Substitutions in a nanobody against a DUF1934 domain-containing protein

The starting design is a 115-residue nanobody that sits with its CDRs against a helix, neighbouring strands and a loop of its target, a DUF1934 domain-containing protein from Legeriomycetaceae. All structures and effects described here are computational predictions, judged at the binding interface, and none is measured.

Target sequence, possibly one domain of the protein: MENLITVQGMALLEEGESDVVALVFRILGNAKKEYRNGYYVTSESYSVNGKAHVTVQVVRDNQYRMLVIKCIKGVSEIKRGRISLIGYMSEYDYPNGMLICGQYSEFYTLDTKDKNAVPVGGSAFNNSTQISLVVETVARM

Starting nanobody: EVQLVESGGGLVQAGESLRLSCAASGSIDHVAFAGWYRQPPGKQREGVAAIFFDGDTDYAESVKGRFAISKANAKNTVYLQMNSLRPEDTAVYYCKVARDINQYWGQGTQVTVSS

Structure prediction before any mutation:
Amino acid sequence: MENLITVQGMALLEEGESDVVALVFRILGNAKKEYRNGYYVTSESYSVNGKAHVTVQVVRDNQYRMLVIKCIKGVSEIKRGRISLIGYMSEYDYPNGMLICGQYSEFYTLDTKDKNAVPVGGSAFNNSTQISLVVETVARM
Amino acid sequence: EVQLVESGGGLVQAGESLRLSCAASGSIDHVAFAGWYRQPPGKQREGVAAIFFDGDTDYAESVKGRFAISKANAKNTVYLQMNSLRPEDTAVYYCKVARDINQYWGQGTQVTVSS
């Protein structure tokens, strides 16, 4: 059962990276990118000082990398987050990438011939007002 | 498959320094994560220091300014320089490296700081 109201509520209440991770898992669930649909979803964080670099990996059948998600604390970290996400996609051959904080998301695709990750046009979203578009975008990945 | 072997632990007096090494059996260039954790006697394992994919670092508040993590890619080794050691730093120290979805842990090395 999809619950877009709950996902919107999490976006409005965002604080810190742990709240963003909960939002990410709600988005993935609504996009059907979860274990029961053949997806291996992992997250990695180092949270001792609250300065966690959180990366969520979405992999189908434990070998086909589909989407890597870089979670950031807020819009002040967008520039550094973009650089990190683009490099990660190229290093590990993720065809799709997402940069997200509580109120903002944007998407990237990887040209596997050149290994260049480029932004998806028209895919910078306000999570509070455009969450269904965010879910639809993830679902297509 | 990456194997990690820690070394450099031992018994030291408060105020002294130790340098821990974590030798990896393969490349540690562009790892998603390299870090040190510790488990004090009777307590849960806790994070100590980390280097992330983008080269940013983070430290537990209790060790900031005393410990420094570094990575020598040419030697496939992660280091933890521990200065001004205190008895409460006594723990088994573990190295962790992640290459995307694959995570690897070392066996641990004992650090004991006597007062």
């Amino acid at each position: 059962m999809e619950n877009l109201i709950t996902v919107q509520g999490m976006a409005l209440l965002e604080e810190g990276e742990s709240d963003v991770v909960a939002l990410v898992f709600r988005i993935l669930g609504n996009a059907k990118k979860e274990y029961r649909n053949g997806y291996y979803v992992t997250s990695e964080s180092y949270s001792v000082n609250g300065k966690a670099h959180v990366t969520v990996q979405v992999v189908r059948d434990n070998q086909y990398r589909m989407l890597v998600i870089k979670c950031i604390k807020g819009v002040s970290e967008i520039k550094r987050g973009r650089i990190s996400l683009i490099g990660y996609m190229s290093e590990y051959d993720y065809p799709n990438g997402m940069l997200i904080c509580g109120q903002y998301s944007e998407f990237y695709t990887l040209d596997t011939k050149d290994k260049n990750a480029v932004p998806v046009g028209g895919s910078a979203f306000n999570n509070s007002t455009q969450i269904s578009l965010v879910v639809e975008t993830v679902a297509r990945m | 498959e990456v194997q990690l072997v820690e070394s450099g632990g031992g018994l030291v007096q408060a105020g002294e320094s130790l340098r821990l090494s974590c030798a990896a059996s393969g490349s540690i260039d562009h790892v998603a994560f390299a870090g040190w954790y510790r488990q004090p006697p009777g307590k849960q394992r806790e994070g100590v220091a980390a280097i992330f994919f983008d080269g940013d670092t983070d430290y537990a508040e209790s060790v900031k300014g005393r410990f420094a993590i570094s990575k020598a890619n040419a030697k496939n080794t992660v280091y933890l320089q521990m200065n001004s050691l205190r008895p409460e730093d006594t723990a088994v120290y573990y190295c962790k490296v992640a290459r995307d979805i694959n995570q690897y842990w070392g066996q641990g090395t004992q650090v004991t700081v006597s007062s």

Numbering runs sequentially along each chain, without an antibody scheme. The nanobody's His30 and Ala32 in CDR1 and Phe53 in CDR2 lie along the target helix that carries Tyr88, Glu91 and Tyr92. The target's loop residue Tyr46 nestles among the nanobody's Phe33, Tyr37, Ala50 and Phe52, while CDR3 reaches the strands through Asp100 and Ile101. Each mutant is compared with the parent, meaning the best design so far.

1. Asp54Gln in CDR2 with Asp100Tyr in CDR3 ranks far lower than the parent, and no reliable binding mode emerges. The nanobody's Asp54 only grazes the target's Arg80 and Ser84, but its Asp100 forms a salt bridge with target Arg65 and hydrogen bonds with target Tyr88 and Tyr94. A bulky, neutral tyrosine cannot supply that charge, which makes it the likelier cause, although the two substitutions are not separated.

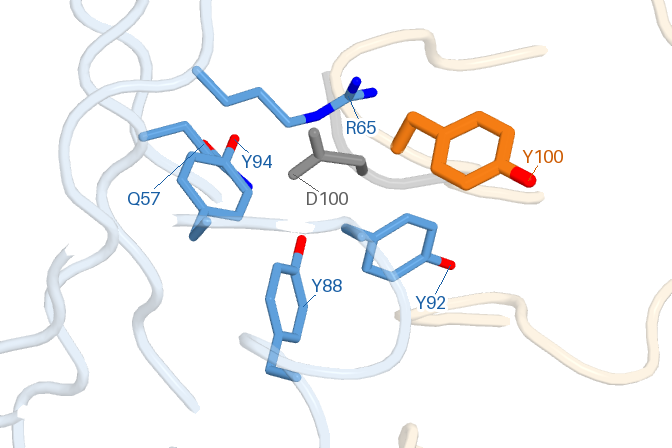
Asp100Tyr overlaid on the parent's pose, with the old side chain gray, the new one orange and the target's Gln57, Arg65, Tyr88, Tyr92 and Tyr94 blue. Dashes in these pictures mark polar contacts in a single prediction; only those that persist from model to model count as bonds in the text.

2. Asp58Leu in CDR2 has a strongly negative predicted effect. In the parent this aspartate rests against the target's loop residue Lys51, whereas the mutant cannot be placed with confidence. Leucine is similar in size, so the loss of a polar, negatively charged group beside the lysine is a plausible explanation.

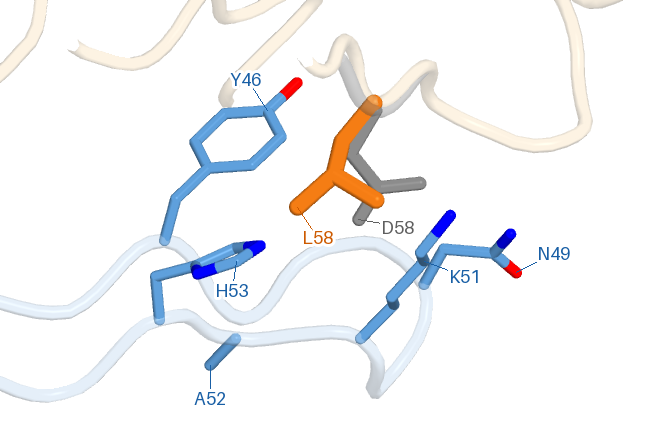
Asp58Leu overlaid on the parent's pose, near the target's Tyr46, Asn49, Lys51 and His53.

3. With Arg99Leu and Gln103Tyr, both in CDR3, predicted affinity falls steeply and the binding mode becomes uncertain. The original side chains only brush the target, Arg99 at its Tyr92 and Gln103 at its Glu44. Such light contacts do not explain so large a loss.

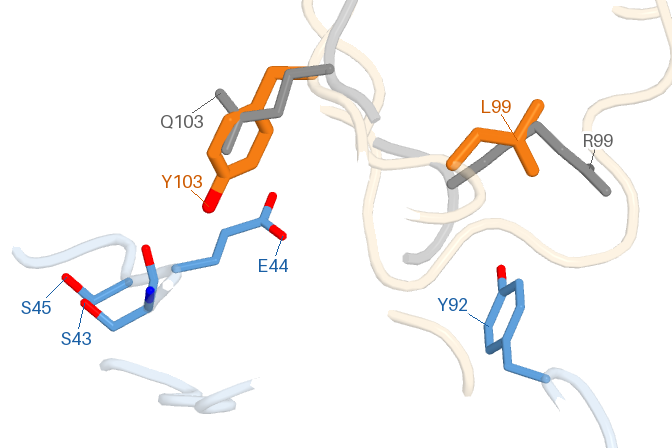
Arg99Leu and Gln103Tyr overlaid on the parent's pose, with the target's Ser43, Glu44, Ser45 and Tyr92.

4. The mutant carrying His30Phe in CDR1 and Asp58Arg in CDR2 is predicted to bind much more weakly, with no dependable placement. The nanobody's His30 lies against target Glu91, where phenylalanine would offer the carboxylate no polar partner. Arginine at position 58 would bring a positive charge up to target Lys51. Either could be responsible.

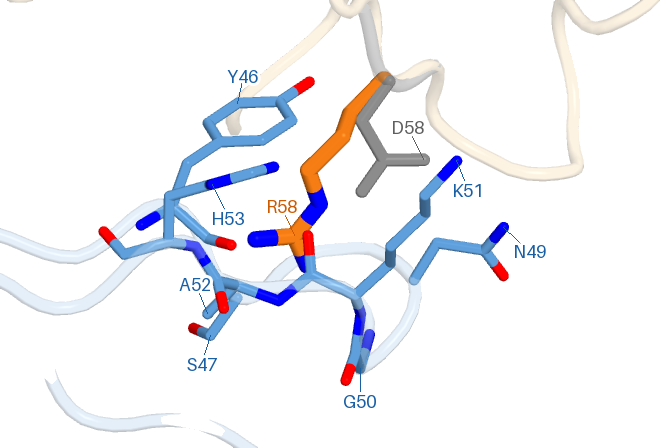
Asp58Arg overlaid on the parent's pose, beside the target's Tyr46, Ser47, Asn49 and Lys51.

5. Combining Asp54Thr and Asp58Trp in CDR2 gives a mutant that ranks far lower and has no well-defined complex. Threonine replaces a side chain that hardly reaches the target, while tryptophan puts a large ring where aspartate meets target Lys51. Given the leucine result, I suspect position 58, though this pair cannot establish it.

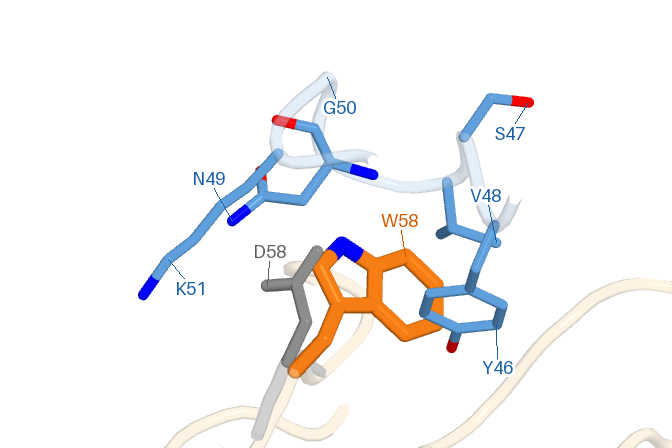
Asp58Trp overlaid on the parent's pose, beside the target loop from Tyr46 to Lys51.

6. Asp100Gly alone makes predicted affinity fall sharply, leaving the nanobody without a trustworthy pose. Glycine removes the carboxylate that links the target's Arg65, Tyr88 and Tyr94, along with the side chain's contact with target Tyr92. Since nothing else changes, this is good evidence that the aspartate anchors the modelled interface, although added loop flexibility may contribute.

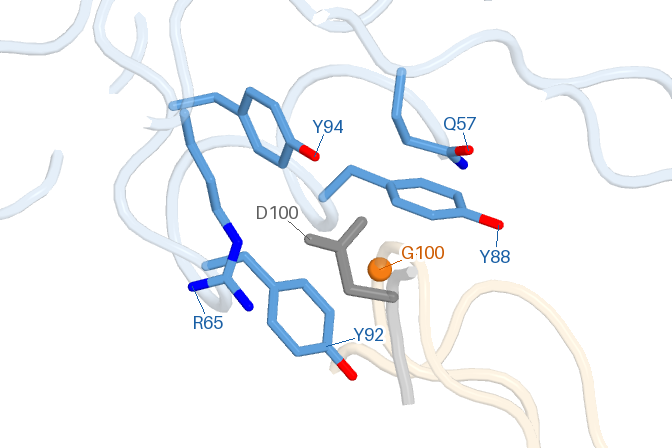
Asp100Gly among the target's Gln57, Arg65, Tyr88, Tyr92 and Tyr94.

7. For Asp56Gln in CDR2 with Gln103Tyr in CDR3, the predicted effect is large and negative, and the docking is unresolved. The nanobody's Asp56 makes a salt bridge with target Lys51 and a hydrogen bond with target His53, and glutamine cannot keep the charge pairing. However, Gln103Tyr, near target Glu44, also appears in the third mutant and may share the blame.

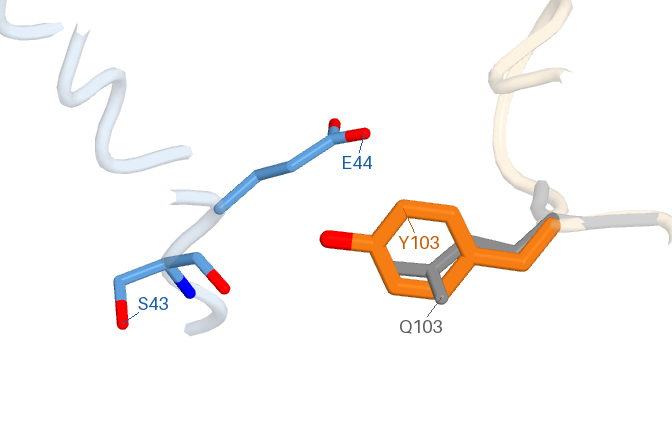
Gln103Tyr overlaid on the parent's pose, next to the target's Ser43 and Glu44.

8. The CDR3 pair Asp100Pro and Ile101Pro is predicted to bind far more weakly, and no convincing complex forms. It removes both the carboxylate facing target Arg65 and the isoleucine lying on the target's strand residues Gln57 and Val59. Consecutive prolines probably distort the loop as well, so we learn little about position 101 itself.

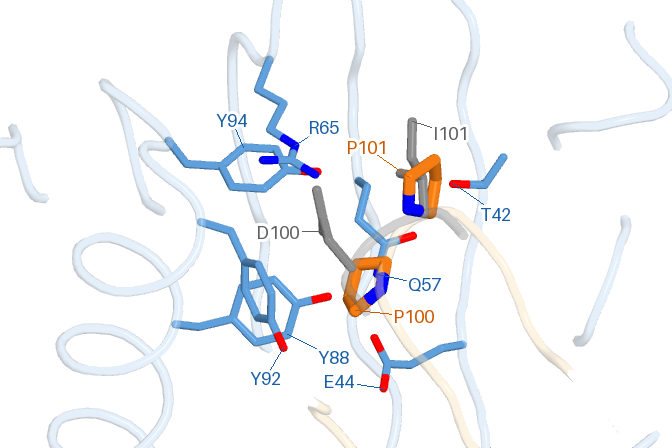
Asp100Pro and Ile101Pro with the target's Glu44, Gln57, Arg65, Tyr88 and Tyr94.

9. Val31Pro in CDR1 with Asp54Leu in CDR2 ranks higher and becomes the parent. Leucine settles against the target's Ile83 and Ser84, giving nonpolar contact where aspartate made little contact of any kind. Proline, like the valine before it, only skims target Tyr92, so any benefit may come from shaping CDR1. Elsewhere, the nanobody's Arg99 gains a salt bridge with target Glu91 and leans on target Tyr92, while its Asp56 loses hold of target His53. Neither substitution can take sole credit.

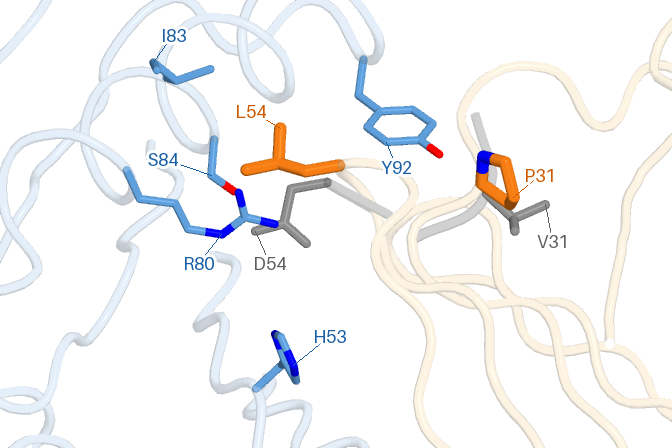
Val31Pro and Asp54Leu with the target's His53, Arg80, Ile83, Ser84 and Tyr92.

10. Predicted affinity falls a long way with Asp58Tyr in CDR2. In this parent the aspartate is only in passing contact with the target's Val48, Asn49 and Lys51, yet the mutant has no secure placement. Leucine, arginine, tryptophan and tyrosine have now all appeared here in mutants that rank far lower, suggesting that this loop favors a small, acidic neighbour.

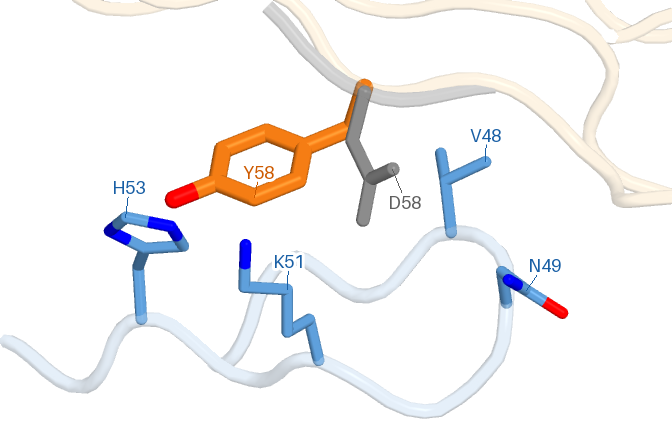
Asp58Tyr overlaid on the parent's pose, near the target's Val48, Asn49, Lys51 and His53.

11. His30Arg in CDR1 has a positive predicted effect and is carried forward. Arginine keeps the contact with target Glu91 and the backbone hydrogen bond to target Tyr92, but loses the hydrogen bond that histidine makes to Glu91 in the parent. The nanobody's Asp56 also comes up against target Arg80. A positive charge near the glutamate may help, but no salt bridge forms at position 30, and the contacts do not fully explain the gain.

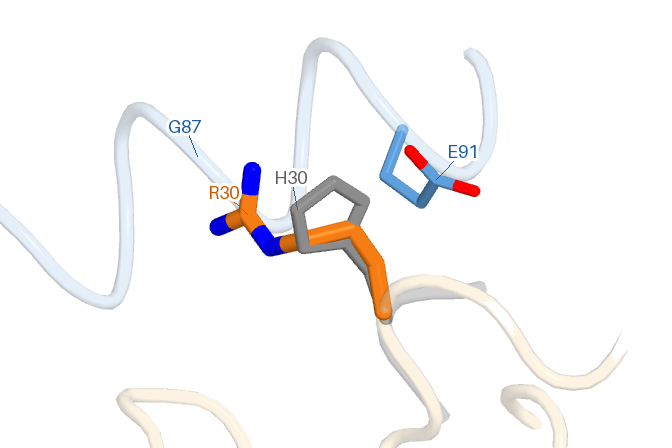
His30Arg beside the target's Gly87 and Glu91.

12. Leu54Asp, which restores the original CDR2 residue, is predicted to bind more weakly, so the parent keeps leucine. The aspartate gives up leucine's close fit against the target's Arg80, Ile83 and Ser84 for a salt bridge with Arg80. The nanobody's Asp56 regains its bonds to target Lys51 and His53, and its Phe53 meets target Tyr92. In this setting, covering the helix surface appears to be worth more than the added polar bonds.

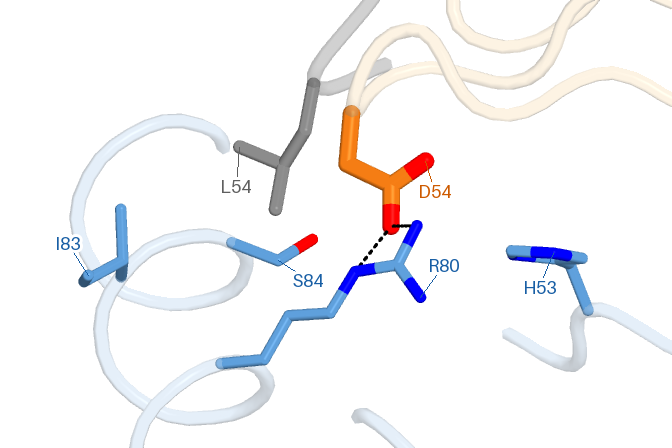
Leu54Asp with the target's His53, Arg80, Ile83 and Ser84.

13. When Phe52Asp accompanies Leu54Asp in CDR2, predicted affinity rises, and this mutant becomes the parent. Phenylalanine lies against the target's Tyr46 and His53, whereas the new Asp52 scarcely reaches Tyr46. The nanobody's Asp54 now hydrogen-bonds to target Ser84, its Asp58 hydrogen-bonds to target Ser47, and its Ala32 and Phe53 gain contact with target Tyr46 and Tyr92, respectively. Its Asp56 loses the close contact with target Arg80. Because Leu54Asp alone ranks lower, Phe52Asp makes the difference in this background, perhaps because removing the ring lets the neighbouring residues seat better.

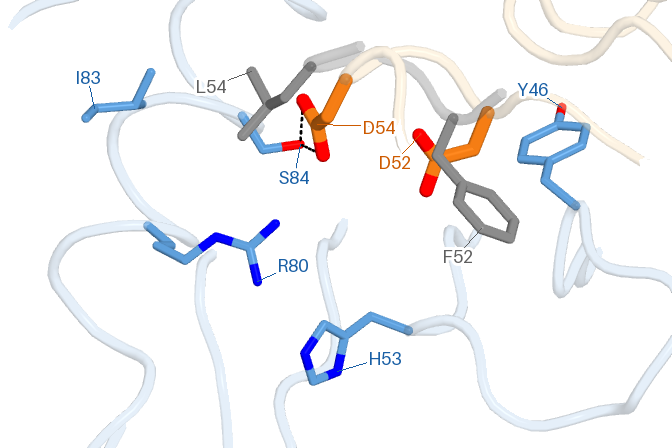
Phe52Asp and Leu54Asp with the target's Tyr46, His53, Arg80, Ile83 and Ser84.

14. Arg99His with Asp100Glu in CDR3 ranks far lower, and the position of the nanobody is no longer clear. Histidine is shorter than arginine and mostly neutral, so it is poorly suited to the salt bridge with target Glu91. Glutamate keeps the charge at position 100, but its extra methylene may misalign the bonds to the target's Arg65, Tyr88 and Tyr94. The two effects cannot be told apart.

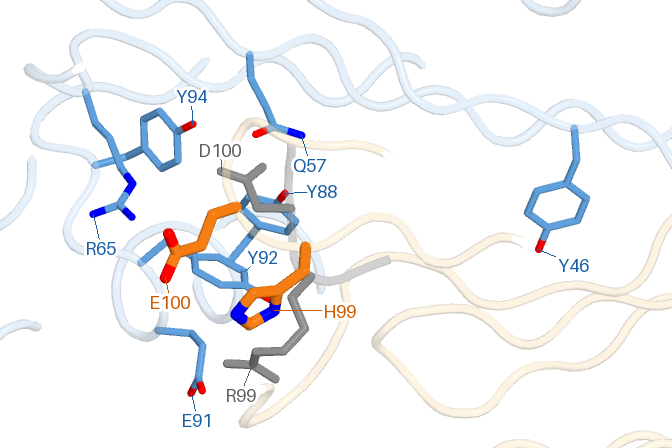
Arg99His and Asp100Glu with the target's Tyr46, Arg65, Tyr88, Glu91, Tyr92 and Tyr94.

15. The predicted effect of Pro31Val in CDR1 with Arg99Lys in CDR3 is negative, and the parent stays. Valine and proline both just brush target Tyr92. Lysine retains the positive charge but loses the salt bridge with target Glu91 and most of the contact with Tyr92. Arginine's flat guanidinium group may be better at serving both, although losing the proline could also matter.

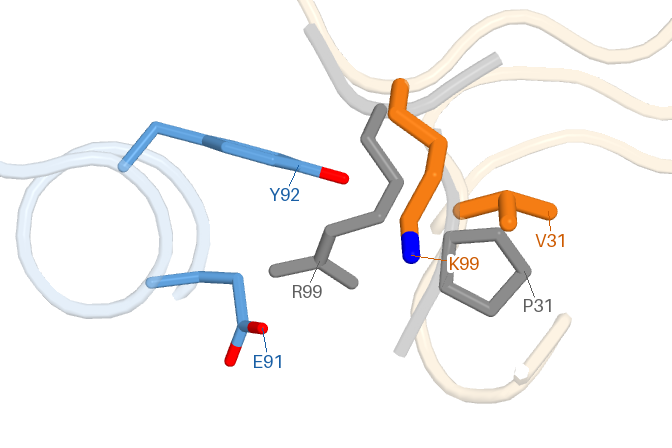
Pro31Val and Arg99Lys beside the target's Glu91 and Tyr92.

The best design overall is the thirteenth mutant, which differs from the start by Val31Pro, His30Arg and Phe52Asp, with position 54 back at aspartate. It ranks far higher than the starting design, and its interface is predicted with confidence.

Final nanobody: EVQLVESGGGLVQAGESLRLSCAASGSIDRPAFAGWYRQPPGKQREGVAAIDFDGDTDYAESVKGRFAISKANAKNTVYLQMNSLRPEDTAVYYCKVARDINQYWGQGTQVTVSS

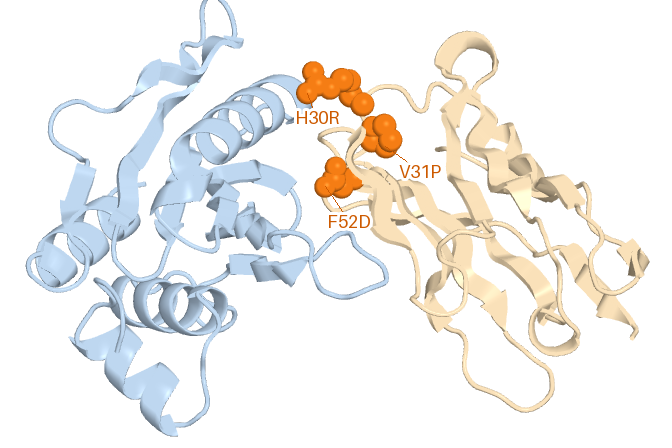
The final complex, with the target pale blue, the nanobody pale orange and the side chains that differ from the start as orange spheres.

For this target, the predictions most clearly favor two aspartates on the nanobody: Asp100 among the target's Arg65, Tyr88 and Tyr94, and Asp58 against the target loop at Ser47, Val48 and Asn49. They also favor arginines at nanobody positions 30 and 99, facing the target's Glu91 and Tyr92. Proline at 31 accompanies the better designs but is never tested alone. The nanobody's Ala32, Phe33, Phe53 and Ile101 supply nonpolar contact with the target's Tyr46, helix and strands, and its Asp56 and Gln103 end up paired with target Arg80 and Glu44, though their individual worth is not established.

Nanobody positions 52 and 54 are best chosen together: leucine is preferred at 54 while Phe52 is present, but aspartate at both ranks higher still. The predictions argue against bulky or hydrophobic side chains at 58 and against removing the carboxylate at 100. They also advise caution with apparently conservative swaps at 99 and 100, where the shape of the side chain may matter as much as its charge.